Designing a small protein binder for a plant carboxylesterase

How can a small protein satisfy both exposed backbone, which needs hydrogen bond partners, and oily side chains, which need cover from water? That is the problem posed by this site on probable carboxylesterase 2, from the fabids. The binder has 78 residues. All structures and binding outcomes here are model predictions, not measurements.

Target sequence: MALKVGCEGLAGVNLIGIVLVHPYFWGTEPVGEESTAPAAGREFISALWRFTYPSTRGSDDPFFNPGKDSKLGELGCVKVLVFVAEKDILKDRGVYYSEILRKSGWKGVVELIEATGEGHVFHLEDPTCDNAVALEKKILAFLN

Starting binder: GPFSARDLRRFLASQVILAFEVPEDLDPDALDPEPLRRLAAEAFRRPPRRLFRRRARVRRLSPNRVLVRFVNPFFLPQ

The predicted pose of the binder on its target:
């Protein structure tokens, strides 16, 4: 496979961990509290995906909805940290991802952190607020 | 397109941060980005072309640990 050939050029280099900050995941069937979100916002998320990835099969493309990825449990690292923000329309998809990863038979460890009172990418809008400082500190501690 | 520049910047600003274990003598700036993209894409189960953008930032965290931070790792709008 081309993926195996790509790894041969990086002797002694291994992926240890992944941190996902407000990941852009979605799906056709609502999860968590998604059915209570405004329909316009839900339509925006699915339309933006199709705009940016025109060859997609849609919102249940495994690249957009990891719940449709039958090989999720083969994730190639030992730890994952997922950040979500309480007021982010994408929050429940980050939560859902951590749940399905745990249930997939994957051998690694997944941790989920929710930032109370914050919206999508708050840490980029105000990088000095307490929650943004805590987020960066946790990333460094988690991946060290 | 039908999306404001602000909306694109906000929703495409999701971050993926990767930690690689590396040999102590490896210069992170000498790493070929294509094998890293393939390794990350396989591990994260994403298209390789979508992970590595010009905005990847590399930081040595410790002698054997390198972080690669991707801003906007899923898409370019075009």
């Amino acid at each position: 496979m081309a993926l195996k050939v790509g790894c041969e050029g990086l002797a002694g280099v291994n992926l240890i961990g992944i941190v996902l900050v407000h990941p852009y995941f979605w799906g056709t069937e609502p999860v968590g509290e998604e059915s209570t979100a405004p329909a316009a916002g839900r339509e925006f998320i699915s339309a933006l995906w199709r705009f940016t990835y025109p060859s997609t099969r849609g919102s249940d493309d495994p690249f957009f909805n990891p719940g449709k990825d039958s090989k999720l449990g083969e994730l190639g690292c030992v730890k994952v940290l997922v950040f979500v923000a309480e007021k982010d329309i994408l929050k429940d998809r980050g939560v859902y991802y951590s749940e399905i990863l745990r249930k997939s038979g994957w051998k690694g460890v997944v941790e989920l952190i929710e930032a109370t009172g914050e919206g999508h990418v708050f840490h980029l809008e105000d990088p000095t607020c307490d929650n943004a400082v805590a987020l960066e500190k946790k990333i460094l501690a988690f991946l060290n | 397109g039908p999306f404001s520049a602000r909306d694109l910047r906000r929703f495409l600003a999701s971050q993926v941060i990767l930690a690689f274990e590396v040999p102590e003598d490896l210069d992170p700036d000498a790493l070929d980005p294509e094998p890293l993209r393939r390794l990350a894409a396989e591990a994260f189960r994403r298209p390789p072309r979508r992970l590595f953008r010009r905005r990847a930032r590399v930081r040595r965290l410790s002698p054997n640990r390198v972080l690669v931070r991707f801003v906007n790792p899923f898409f370019l709008p075009q």

Each variant is built on the current lead, initially the starting binder, and compared with it. Substitutions always refer to the binder.

Problem. In the binder, Val22 packs against target Val13, Leu26 has no steady contact, and Arg59 grazes target Glu136 and Leu140. What does V22I/L26Y/R59Y do?

Solution. Computed binding goes down, so the lead stays. Ile22 keeps the same partner, Tyr26 only brushes target Leu10, and Tyr59 makes no steady contact. The larger side chains seem to find little to hold, though none can be blamed individually.

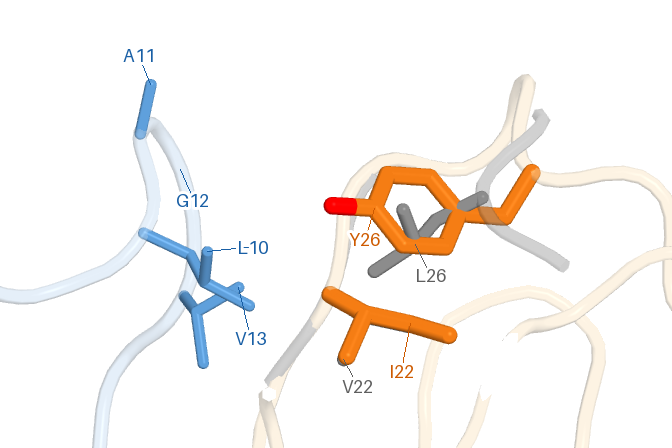
V22I/L26Y near target Leu10 and Val13, with old side chains in gray, new ones in orange and target residues in blue. These views use one predicted model apiece and draw its polar contacts as dashes; the description keeps to bonds found in a majority of the models.

Problem. Binder Glu21 pairs its backbone with target Asn14 and packs on target Ile16, while binder Leu51 has no steady partner. How does E21D/L51P fare?

Solution. Predicted binding holds level, and the lead is unchanged. Asp21 preserves both interactions and the negative charge, which may explain the tolerance. Pro51 stays off the target.

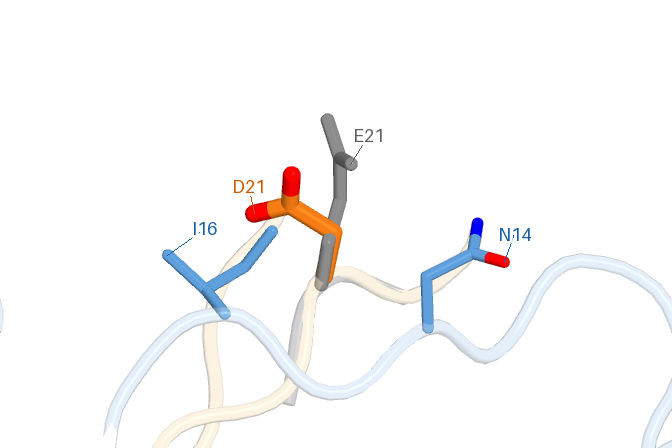
E21D beside target Asn14 and Ile16.

Problem. Phe20, on the binder's first strand, covers target Val13 and Leu15, and binder Leu76 skims target Thr52. What follows from F20L/L76F?

Solution. The variant ties with the lead in predicted binding and is not kept. Both new residues keep the old contacts, suggesting that the nonpolar patch under position 20 does not require a ring.

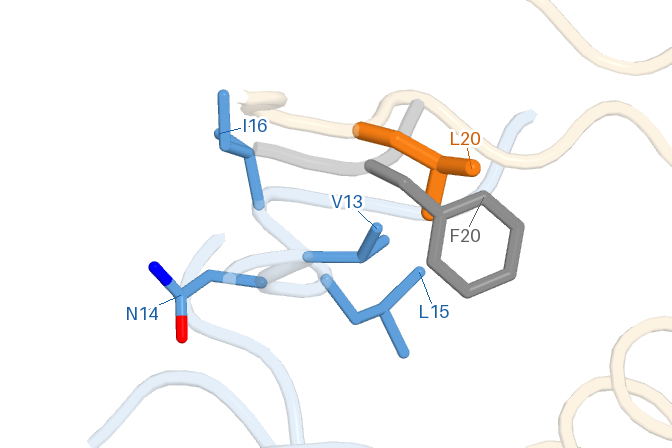
F20L with target Val13 and Leu15.

Problem. The binder's Asp7 rests on target Phe44, its Pro35 rests on target Leu10, and its Glu42 has no steady contact. Does D7E/P35R/E42R change anything?

Solution. Computed binding hardly moves, so the lead stands. Glu7 and Arg35 inherit the same partners, and Arg42 just reaches target Val5. The new charges form no salt bridge, which may be why they add nothing.

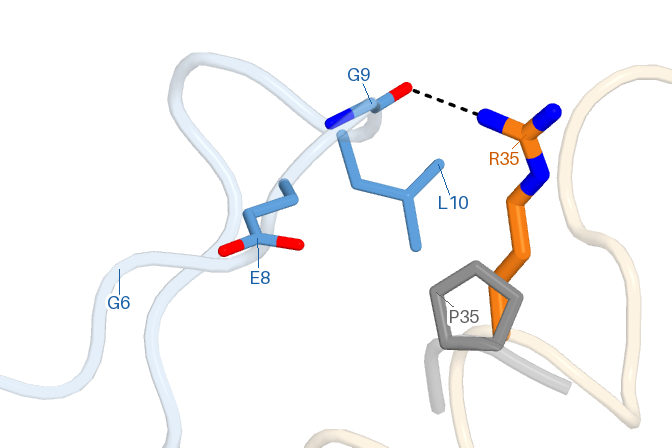
P35R by target Glu8 and Leu10.

Problem. Binder Arg10 hydrogen bonds to target His120 and forms a salt bridge with target Glu125. Binder Arg46 and Pro47 lie against target Phe63, with Arg46 also touching target Phe25. What about R10Y/R46W/P47M?

Solution. This is a comparable predicted binder and is set aside. Tyr10 loses the salt bridge but keeps the hydrogen bonds and packs on target His120 and Val121. Trp46 spreads over target Leu20, Phe25, Phe63 and Pro66, while Met47 makes only glancing contact. Gains and losses may cancel.

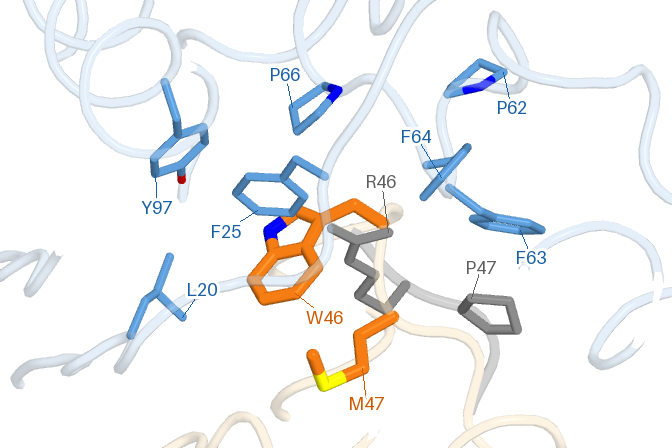
R46W/P47M among target Leu20, Phe25, Phe63 and Pro66.

Problem. Binder Arg10 and Arg69 form salt bridges with target Glu125 and Glu136, respectively, and binder Glu21 pairs with target Asn14. How does R10E/E21N/R69M compare?

Solution. It is a poorer predicted binder and is dropped. Asn21 keeps the pairing, but Glu10 and Met69 have no steady contacts. Losing both bridges and the hydrogen bonds to target His120 is a plausible cause, and target Glu125 may repel the new glutamate.

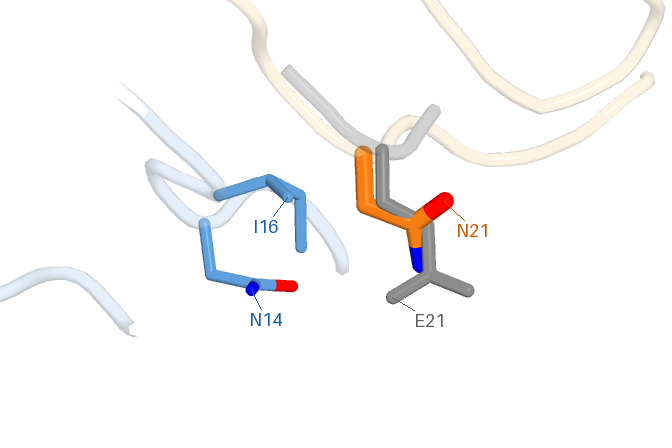
E21N alongside target Asn14 and Ile16.

Problem. Binder Ile17 pairs its backbone with target Val19 and packs on target Val19, Ile139 and Leu143. Binder Arg46 contacts target Phe25 and Phe63. What is the effect of I17A/R46K?

Solution. Computed binding is essentially unchanged, as is the lead. Ala17 gives up the packing but retains the backbone pairing, and Lys46 mimics the arginine. The backbone appears to matter more than the side chain at 17.

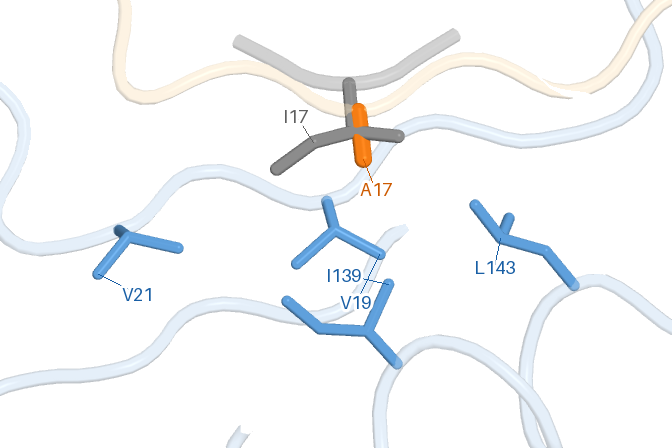
I17A facing target Val19, Ile139 and Leu143.

Problem. In the binder, Phe20 covers target Val13 and Leu15, Arg46 holds target Phe25 and Phe63, and Arg59 grazes target Glu136 and Leu140. Where does F20L/R46M/R59M land?

Solution. Level with the lead in computed binding, so it is not adopted. Leu20 again covers the same patch. Met46 merely brushes target Phe63, and Met59 target Leu140, implying that neither arginine is essential here.

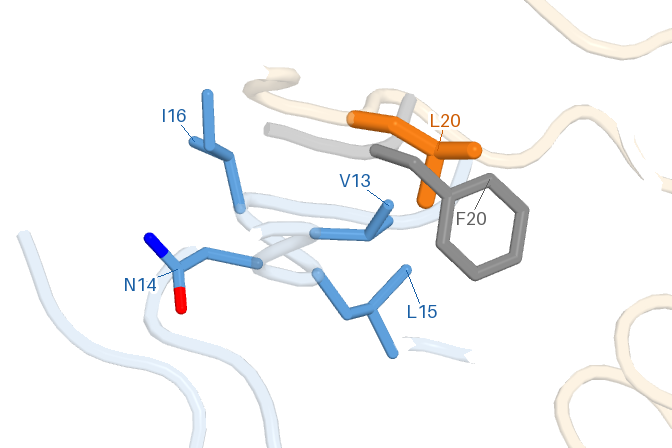
F20L over target Val13 and Leu15.

Problem. Phe11, on the binder's first helix, sits among target Phe44, Ile45, Leu48, Ile89 and His120. Binder Phe20 covers target Val13 and Leu15, and binder Phe52 has no steady contact. What does F11W/F20L/F52L do?

Solution. Computed binding goes up, and this variant becomes the current lead. Trp11 keeps the old partners and also reaches target Leu90, Leu20 keeps its patch, and Leu52 stays clear. F20L has appeared in neutral variants, so fuller filling of the hydrophobic pocket by tryptophan is the likeliest explanation, though it is not tested alone.

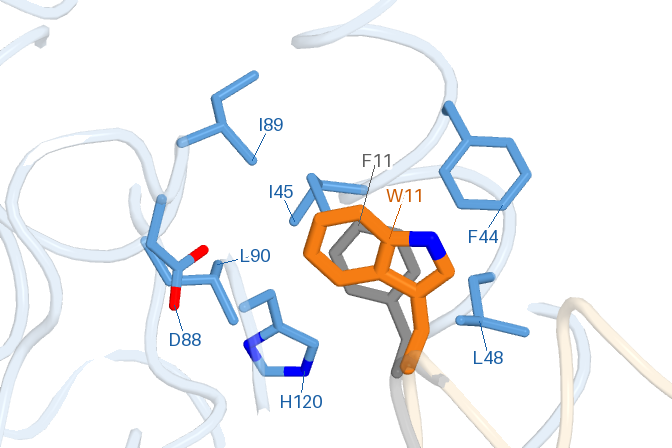
F11W amid target Phe44, Ile45, Leu48, Ile89, Leu90 and His120.

Problem. In this lead, binder Ile17 packs on target Val19 and Ile139, and binder Glu42 on target Met1 and Leu3. How does I17V/E42D perform?

Solution. No real change in predicted binding results, and the lead remains. Val17 keeps the packing and backbone pairing, while Asp42 loses contact. As with alanine, shrinking position 17 seems harmless.

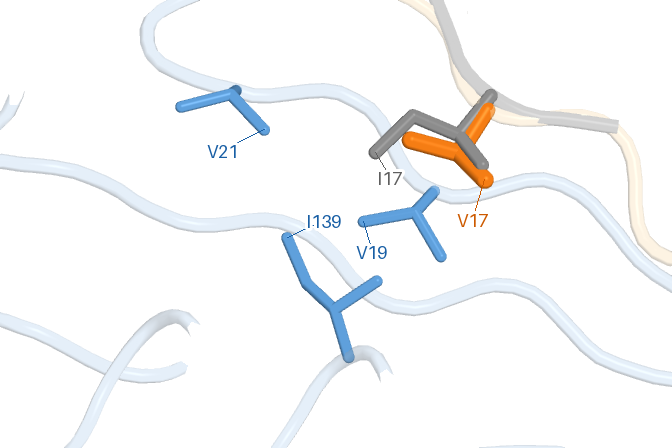
I17V next to target Val19 and Ile139.

Problem. Binder Phe75 now only skims target Thr52, and binder Leu76 has no steady partner. What happens with F75P/L76H?

Solution. The variant is an equivalent predicted binder and is not retained. Neither new residue makes steady contact, and this loop probably had little to lose.

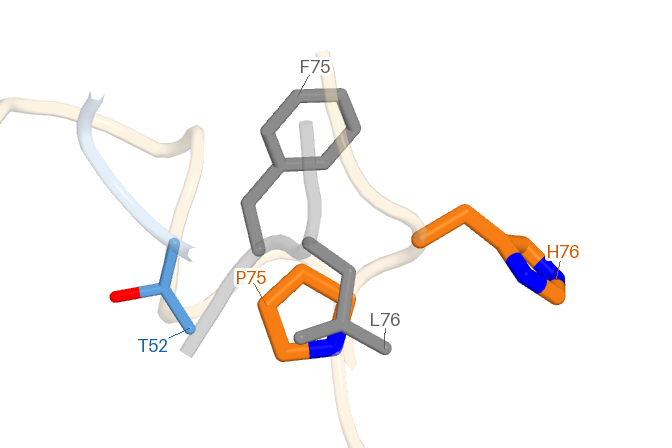
F75P/L76H near target Thr52.

Problem. Binder Arg45 packs on target Met1, Phe25 and Phe63, hydrogen bonds to the backbone of target Pro62, and forms a salt bridge with target Asp69. Binder Leu61 packs on target Leu140 and Leu143. What comes of R45K/L61V?

Solution. A better predicted binder emerges and takes over as the current lead. Lys45 lies against target Lys71 and Glu74 instead, and Val61 keeps both leucines. Nearby, binder Ala43 gains a backbone hydrogen bond to target Gly76, and binder Leu39 and Phe44 gain packing. The second helix may be settling more snugly, but neither substitution can be credited alone.

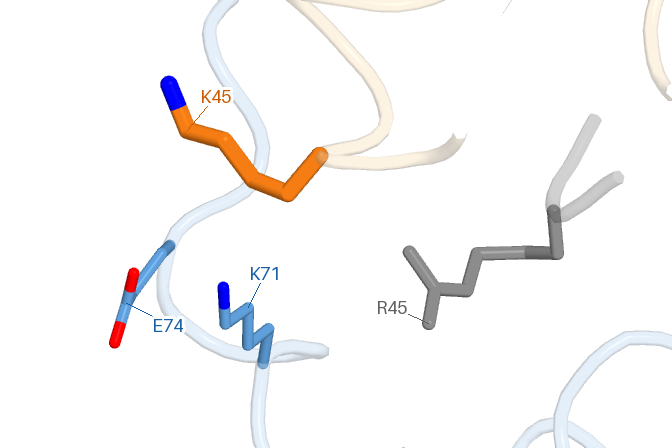
R45K with target Lys71 and Glu74, the old binder laid onto the new pose.

Problem. Binder Leu26 and Phe74 lightly touch target Val13 and Trp49, respectively, and binder Glu42 has no steady contact. How does L26F/E42R/F74A rank?

Solution. Down goes computed binding, and the lead is kept. Phe26 packs on target Val13, Arg42 grazes target Val5, and Ala74 touches nothing steadily. The bond from binder Ala43 to target Gly76 disappears, hinting at a displaced helix. Both variants with a ring at 26 lose ground, although each carries other changes.

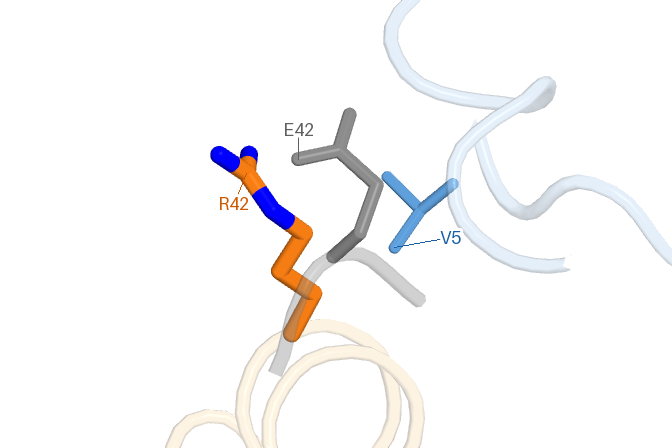
E42R near target Val5, the old binder laid onto the new pose.

Problem. Binder Leu20 covers target Val13 and Leu15, and binder Arg59 brushes target Glu136. What is expected of L20Y/R59N?

Solution. It is a much poorer predicted binder and is discarded. Tyr20 keeps both partners and adds target Asn14, while Asn59 loses contact. The contacts alone do not explain so large a drop. Since phenylalanine is tolerated at 20, tyrosine's hydroxyl may suit this oily patch badly, but R59N could contribute.

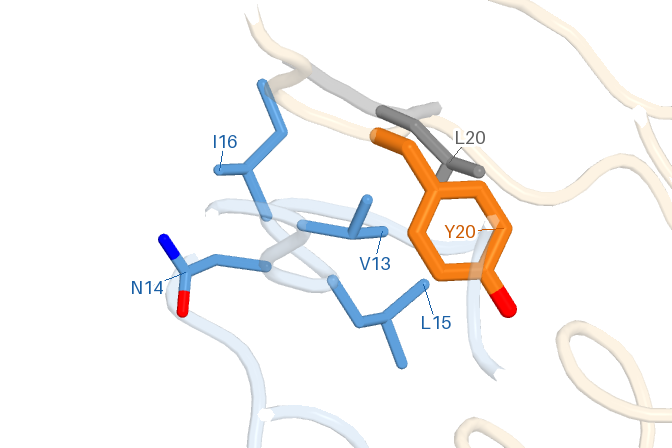
L20Y against target Val13, Asn14 and Leu15.

Problem. Binder Leu12 packs on target Leu48 and Thr52, and Val66, on the binder's third strand, skims target Leu143. What does L12M/V66N bring?

Solution. Computed binding goes down, leaving the lead in place. Met12 adds target Tyr24 to its partners, and Asn66 still skims the same leucine, so lost contact is not the reason. Asparagine suits strands less well than valine and might unsettle the binder's fold.

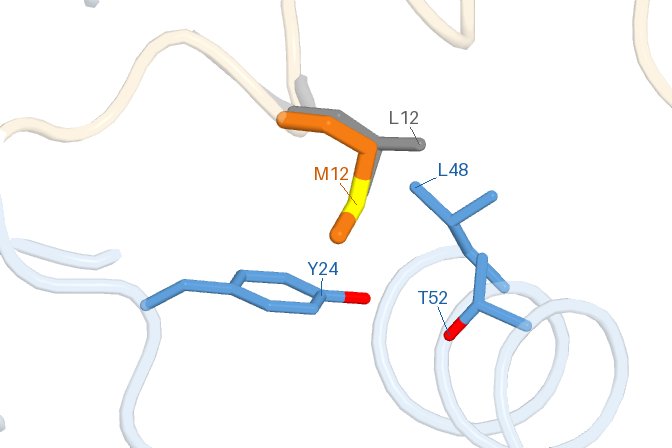
L12M with target Tyr24, Leu48 and Thr52.

Problem. In the current lead, binder Phe75 packs on target Tyr24, Phe25, Trp49 and Phe64, and its backbone hydrogen bonds to target Thr52. Binder Phe74 grazes target Trp49. How does F74A/F75P fare?

Solution. Predicted binding stays about the same, and the lead does too. Neither new residue has a steady contact. Phe75's contacts vary from lead to lead, so this loop may be only loosely attached.

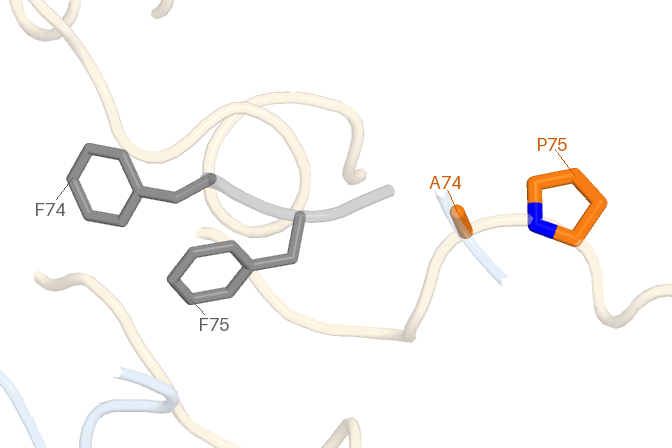
F74A/F75P, the old binder laid onto the new pose, with no target residue close enough to draw.

Problem. Binder Gln15 and Glu21 pair with the backbone of target Val21 and Asn14, respectively, and binder Phe44 packs on target Ile18 and Leu75. What does Q15M/E21Q/F44W do?

Solution. The result is a poorer predicted binder, which is not carried forward. Met15 and Gln21 preserve the pairing, but Trp44 moves onto target Leu20 and Phe25. The larger ring may not fit the old spot. Losing the charge at 21, as in the E21N variant, could also matter.

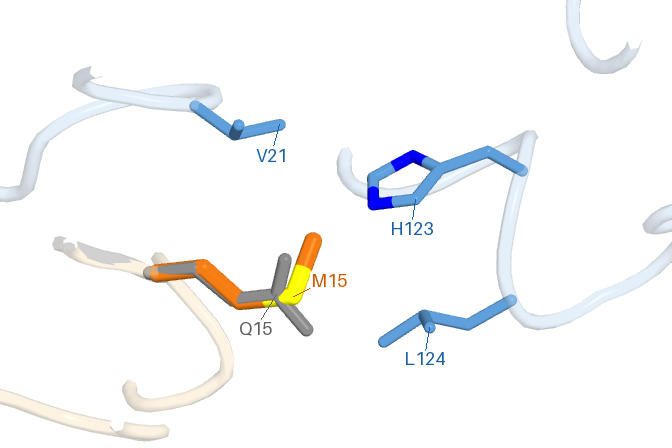
Q15M near target Val21, His123 and Leu124.

Problem. Binder Leu12 rests on target Leu48 and Thr52, and binder Leu20 on target Val13 and Leu15. What is the outcome of L12M/L20D?

Solution. Computed binding goes down steeply, and the lead stands. The complex cannot be modelled with confidence, so no new contacts can be described. L12M has appeared with a smaller loss, which points to the cost of placing aspartate's charge against nonpolar side chains.

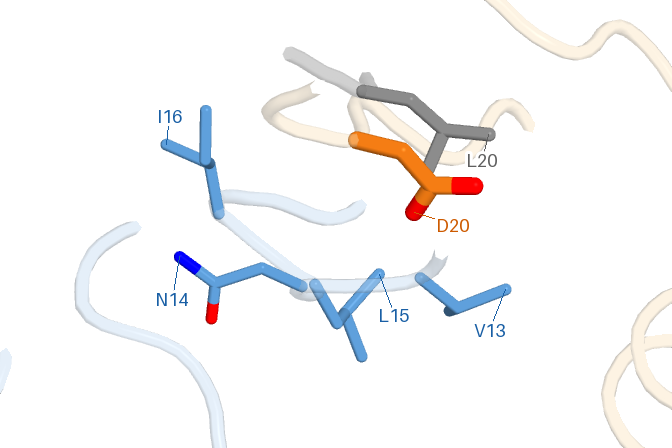
L20D with target Val13 and Leu15.

The best design overall carries F11W/F20L/R45K/F52L/L61V. It is a far better predicted binder than the starting design, with a confidently modelled interface.

Final binder: GPFSARDLRRWLASQVILALEVPEDLDPDALDPEPLRRLAAEAFKRPPRRLLRRRARVRRVSPNRVLVRFVNPFFLPQ

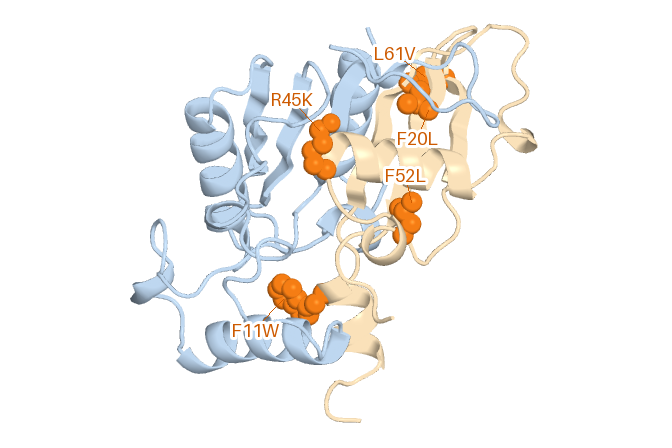
The final complex, with the target in pale blue, the binder in pale orange and side chains that differ from the start as orange spheres.

The predictions favor a binder whose residues 15 to 21 pair, backbone to backbone, with the target stretch from Asn14 to Val21. Along that strand, position 17 can be small, position 21 accepts either acid, and position 20 does best with leucine or phenylalanine over target Val13 and Leu15. They also favor a large aromatic at 11, with tryptophan reaching target Leu90, flanked by nonpolar residues at 3, 8 and 12 that cover target Leu48, Phe51 and Thr52.

Elsewhere, the best model places binder Phe44 on target Ile18 and Leu75, uses lysine at 45 with valine at 61, and keeps binder Arg10 and Arg69 opposite target Glu125 and Glu136. The loop at 74 to 76 is forgiving. The clearest things to avoid are aspartate or tyrosine at 20. Rings at 26, tryptophan at 44, asparagine at 66 and the loss of both those salt bridges also accompany lower computed binding, though always alongside other substitutions.